The target is the N-terminal domain of a resolvase from Ruminococcus.

Target sequence: MAKQTTYNVGIYVRLSQEDERAGESLSIENQKKMLTEYVSKQEGWNLIEICEDDGYSGTSFDRPGIKQILDDAKSGKINLILCKDLSRFGRNYIEVGQYIDYIFPSFNIRFIALSDNVDTLDRNSSAMDLI

Starting nanobody, numbered sequentially along the chain: QVQLVEYGGGSVQAGGYLRLSCVASGSSFIVLNMGWYRQAPGKERELVASIFLNGNANYADSVKGRFTISRDNAKNTVYLQMNSLKPEDTAVYYCAARVHLSGSTDYWGQGTQVTVSS

Nothing here was measured: every structure and outcome is a computed prediction.

Binder Ser104, in CDR3, has no lasting contact with the target. How does S104N alter the interaction?

Prediction: The interaction is enhanced, and this variant becomes the current lead. Asn104 rests against target Glu49 and hydrogen bonds to the backbone of target Ile50. The longer amide probably reaches a strand that serine could not hold. Binder Arg98 also ends up near the like-charged target Lys77.

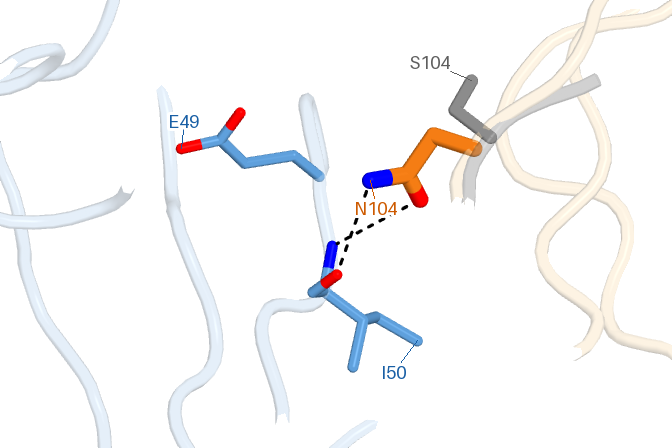
S104N beside target Glu49 and Ile50, with the old side chain gray, the new one orange and target residues blue. In every panel, a dashed line is a polar contact in that particular model; the text goes by what most predictions agree on, which may be fewer bonds.

Binder Asn54, in CDR2, touches target Ser40 and hydrogen bonds to the backbone of Gln42 and Trp45, while binder Asn104 holds target Glu49 and Ile50. If N54G and N104Y were made, would binding suffer?

Prediction: Yes, binding would suffer badly. The variant cannot be placed reliably on the target. Glycine has no side chain to make those bonds, and tyrosine is much bulkier than asparagine, so either change could be responsible.

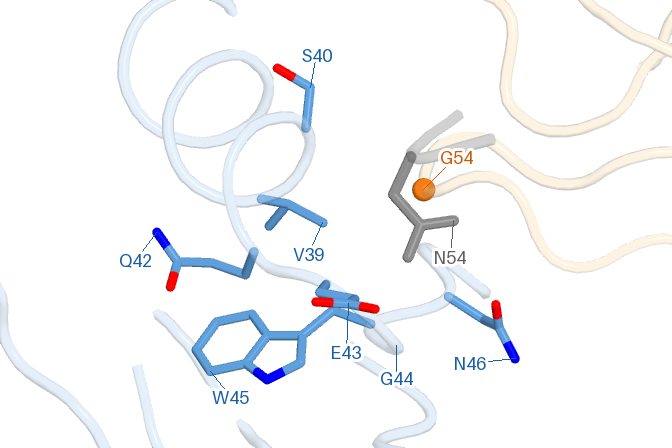
N54G beside the target stretch from Val39 to Asn46.

Binder His100, in CDR3, lies against target Lys32 and Ile50 and hydrogen bonds to Lys32, Glu52 and the Ile50 backbone. Binder Asn104 bonds to that same backbone. In what direction, if any, would H100D with N104D move binding?

Prediction: Sharply downward, with no trustworthy binding arrangement. Two negative charges near target Glu49 and Glu52 plausibly cause repulsion, and aspartate side chains cannot donate hydrogen bonds. Their separate effects are unknown.

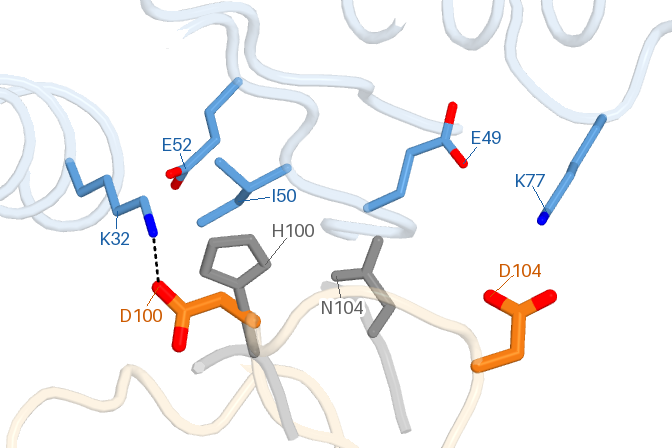
H100D and N104D with target Lys32, Glu49, Ile50, Glu52 and Lys77.

Binder Leu53, in CDR2, sits against Thr36 and Ser40 of the target helix, and binder His100 spans target Lys32, Ile50 and Glu52. Is L53I with H100N an upgrade?

Prediction: Yes, an upgrade, and both changes enter the current lead. Ile53 contacts target Ser40 and Leu47. Asn100 gives up the bond to Glu52 but keeps those to Lys32 and the Ile50 backbone, and binder Leu32 gains contact with target Glu49. A compact amide and a differently branched hydrophobe may fit more snugly, though neither can claim the gain alone.

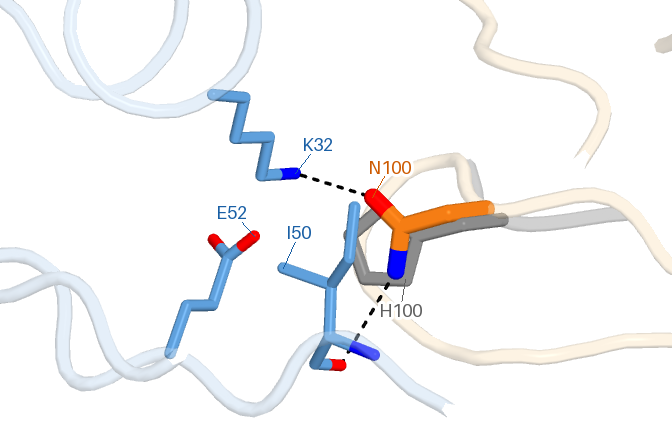
H100N with target Lys32, Ile50 and Glu52.

Binder Asn56, in CDR2, hydrogen bonds to target Asn46. Is N56L harmful or helpful?

Prediction: Very harmful, apparently. Leu56 only grazes Asn46. Contacts also disappear between binder Leu32 and target Glu49, and between binder Phe52 and target Ile48. Leucine is close to asparagine in size but has no polar group, suggesting that the hydrogen bond helps seat the surrounding interface.

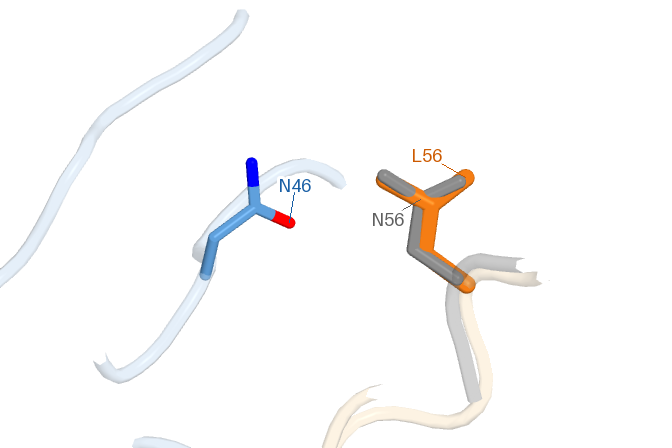
N56L next to target Asn46.

Binder Ile30, in CDR1, touches target Lys32, Thr36 and Ile50. Binder Ile53 meets target Ser40 and Leu47, and binder Arg98, in CDR3, lies near target Lys77. Do I30T, I53Y and R98V make a better, worse or equivalent binder?

Prediction: A much worse binder. The nanobody docks differently, with Val98 against target Leu47 and Ile50, while Thr30 and Tyr53 make no persistent contact. Disturbing two hydrophobic anchors may outweigh any relief from removing a like charge, but the three changes cannot be separated.

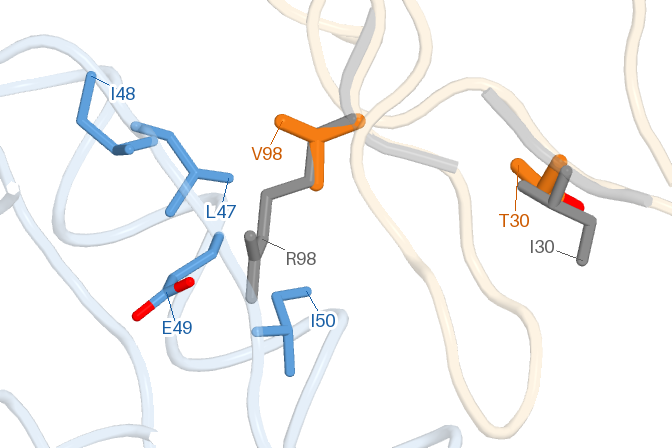
R98V and I30T near target Leu47 to Ile50, with the old binder laid onto the new pose.

Binder Ile30 bridges target Lys32, Thr36 and Ile50, and binder Phe52, in CDR2, covers target Asn46 and Ile48. How do I30F and F52Y alter the interaction?

Prediction: They leave its strength about the same, and neither is kept. Phe30 lies along the target helix at Glu29, Lys32 and Lys33, while Tyr52 keeps the old ring's partners. Binder positions 30 and 32 both lose target Ile50, so new helix contacts may simply offset lost strand contacts.

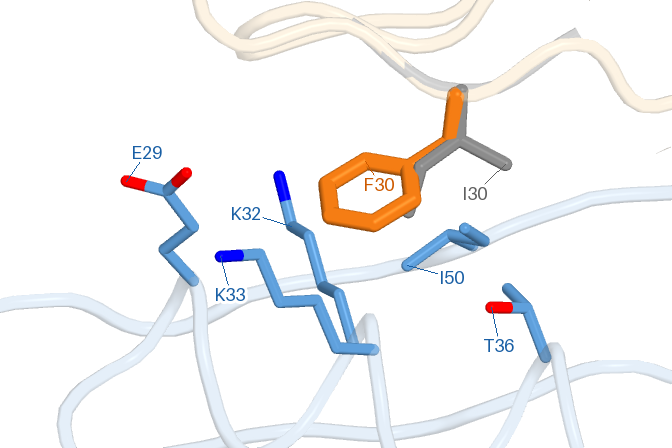
I30F with target Glu29, Lys32, Lys33, Thr36 and Ile50.

Binder Ile53 touches target Ser40 and Leu47, binder Asn100 bonds to target Lys32 and the Ile50 backbone, and binder Ser102, in CDR3, brushes target Lys32 and Glu52. If I53L, N100Y and S102D were made, would binding suffer?

Prediction: Yes, it would suffer greatly. Leu53 returns to Thr36 and Ser40, and Asp102 finds no stable partner. Tyr100 leans on Lys32 and Ile50 and bonds to Glu52, but both of the asparagine's hydrogen bonds are gone, as is one from the backbone of binder Leu101 to target Lys32. Losing this network is a likely cause, and an acid near target Glu52 may add to it.

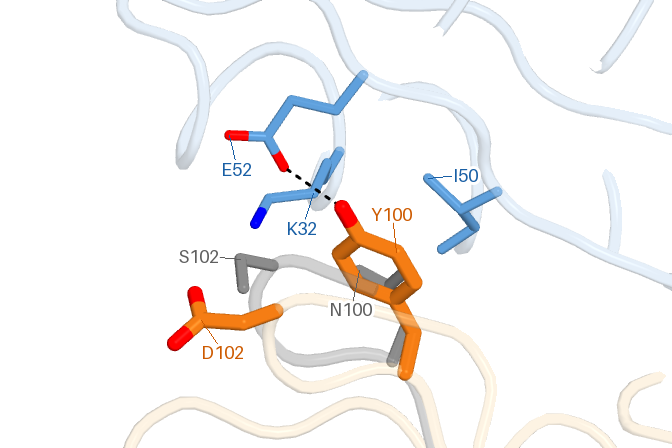
N100Y and S102D with target Lys32, Ile50 and Glu52.

Binder Phe52 rests on target Asn46 and Ile48, and binder Leu101, in CDR3, bonds through its backbone to target Lys32. In what direction, if any, would F52Y with L101R move binding?

Prediction: No direction; it stays roughly put, and the current lead stands. Tyr52 and Arg101 preserve those contacts. A bond made by the backbone need not depend on the side chain, which probably explains the tolerance at 101.

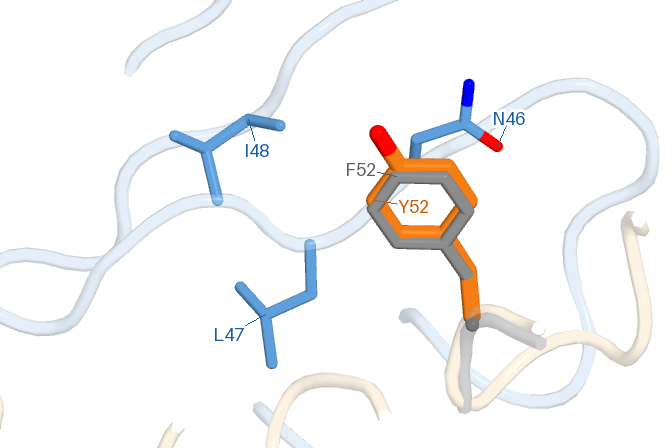
F52Y beside target Asn46, Leu47 and Ile48.

Binder Arg98 sits near target Lys77, while binder Asn104 touches target Glu49 and bonds to the Ile50 backbone. Is R98Y with N104W an upgrade?

Prediction: No, a steep downgrade, with no dependable placement on the target. Tryptophan may be too large for the spot asparagine fills. Every replacement of Asn104 so far has come with another change, however, so Tyr98 could share the blame.

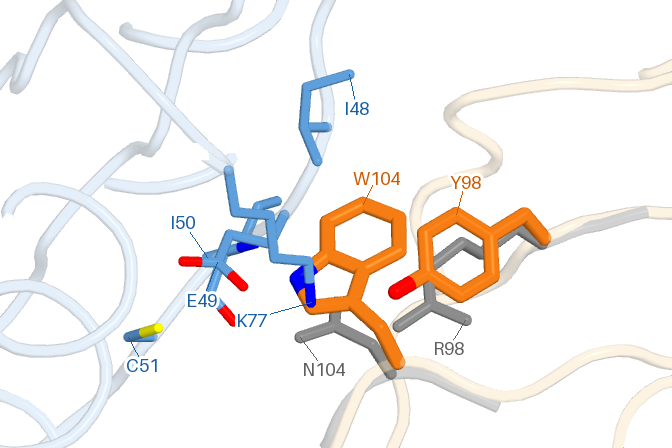
N104W and R98Y near target Ile48 to Cys51 and Lys77, with the variant laid onto the earlier design's pose.

Binder Phe52 lies over target Asn46 and Ile48. Is F52Y on its own harmful or helpful?

Prediction: Neither, apparently, so Phe52 stays. Tyr52 touches the same residues, and its hydroxyl gains no hydrogen bond to the target. The shared ring seems to do the work.

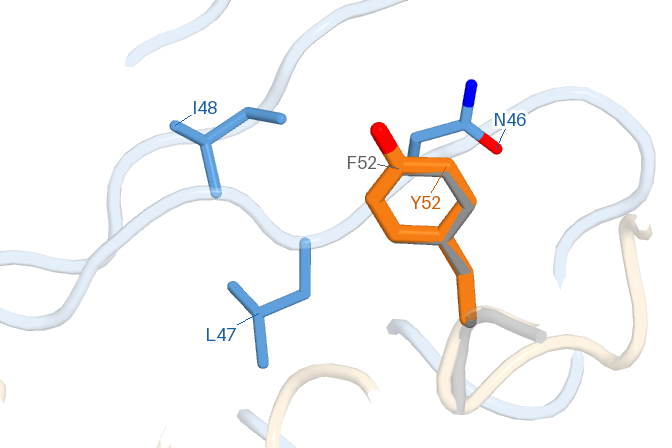
F52Y with target Asn46, Leu47 and Ile48.

Starting again from binder Phe52 against target Asn46 and Ile48, does F52S give a better, worse or equivalent binder?

Prediction: A far worse binder. Ser52 loses Ile48 and scarcely reaches Asn46. Since tyrosine is tolerated, the problem is probably the missing ring surface more than the added hydroxyl.

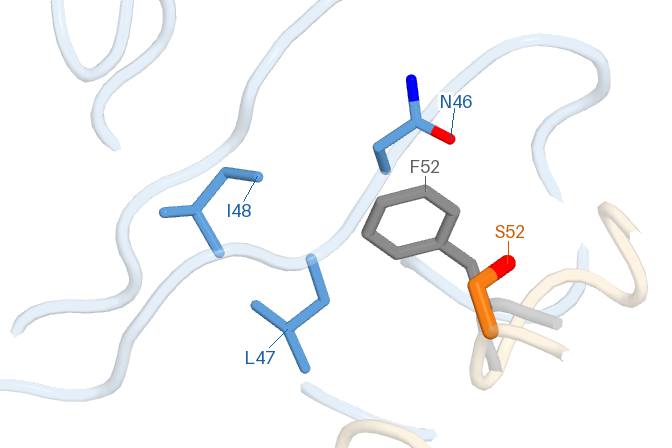
F52S with target Asn46, Leu47 and Ile48.

In CDR1, binder Ile30 contacts target Lys32, Thr36 and Ile50, binder Leu32 contacts target Leu47, Glu49 and Ile50, and binder Asn33 has no regular partner. How do I30F, L32I and N33S alter the interaction?

Prediction: The interaction is enhanced, and all three changes join the current lead. Phe30 covers target Glu29, Lys32, Lys33 and Thr36, Ile32 settles on target Leu47 and Ile48, and Ser33 remains uninvolved. Binder Ile53 adds target Thr36 and Val39. I30F brought no gain when paired with F52Y, so the benefit may come from the neighboring changes or from the combination seating the binder better against the helix.

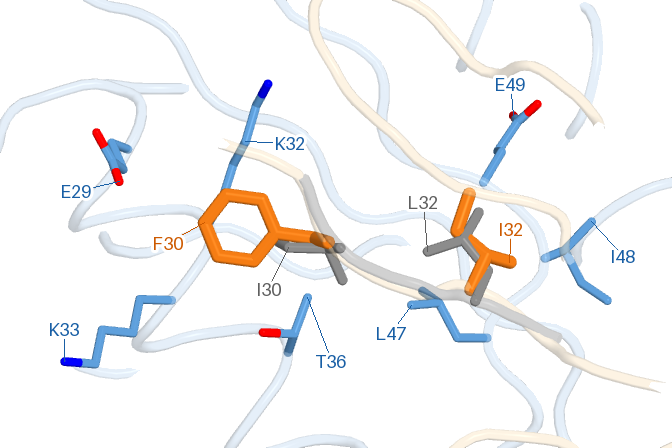
I30F and L32I with target Glu29, Lys32, Lys33, Thr36 and Leu47 to Glu49.

In the current lead, binder Phe52 contacts just target Asn46. If F52A were made, would binding suffer?

Prediction: Yes, severely, and no convincing complex emerges. As with serine, a small side chain probably leaves a gap where the ring sat. Even a residue with few partners can evidently matter a great deal.

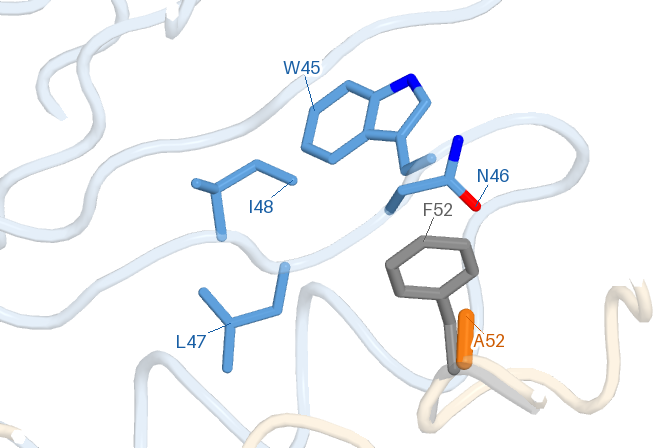
F52A beside target Trp45, Asn46, Leu47 and Ile48.

Binder Asn54 touches target Ser40 and hydrogen bonds to Asn46 and the backbone of Gln42 and Trp45. In what direction, if any, would N54D move binding?

Prediction: Far downward, leaving the binder's position uncertain. Aspartate keeps the shape but swaps a hydrogen bond donor for a negative charge, a poor match for backbone carbonyls. A need for the amide would also fit the earlier result with glycine.

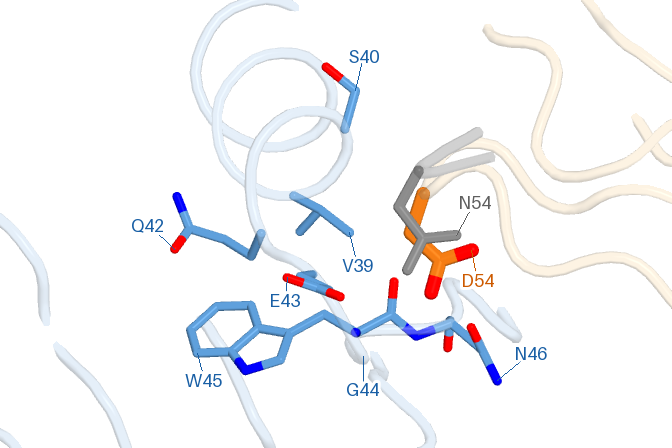
N54D beside target Val39 to Asn46, with the variant laid onto the earlier design's pose.

The best design overall carries I30F, L32I, N33S, L53I, H100N and S104N. It is predicted to bind far better than the starting nanobody, with a confidently modelled interface.

Final sequence: QVQLVEYGGGSVQAGGYLRLSCVASGSSFFVISMGWYRQAPGKERELVASIFINGNANYADSVKGRFTISRDNAKNTVYLQMNSLKPEDTAVYYCAARVNLSGNTDYWGQGTQVTVSS

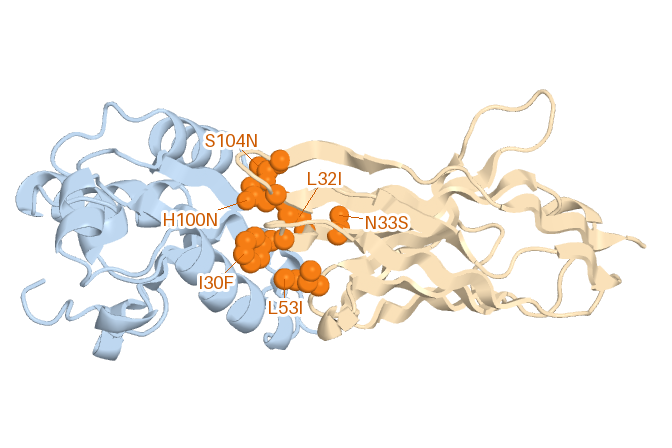
The final complex, with the target pale blue, the binder pale orange and side chains that differ from the start as orange spheres.

On this target, the predictions favor hydrophobic contact across a helix and the neighboring strand, pinned by neutral amides. Binder Phe30 covers the helix from Glu29 to Thr36, Ile53 bridges that helix and target Leu47, and Ile32 meets target Leu47 and Ile48. Binder position 52 needs an aromatic ring against target Asn46, with phenylalanine and tyrosine doing about equally well.

Asparagine is favored at binder 54, for the target backbone at Gln42 and Trp45, and at 56, for target Asn46. It also suits 100 and 104, which both bond to the backbone of target Ile50. Binder 101 reaches target Lys32 through its own backbone and accepts leucine or arginine.

The clearest things to avoid are a small residue at 52, aspartate at 54 and leucine at 56, each predicted to weaken binding sharply on its own. Acids at 100, 102 or 104 and large aromatics at 53, 98, 100 or 104 also look unfavorable, although those were tried only alongside other changes.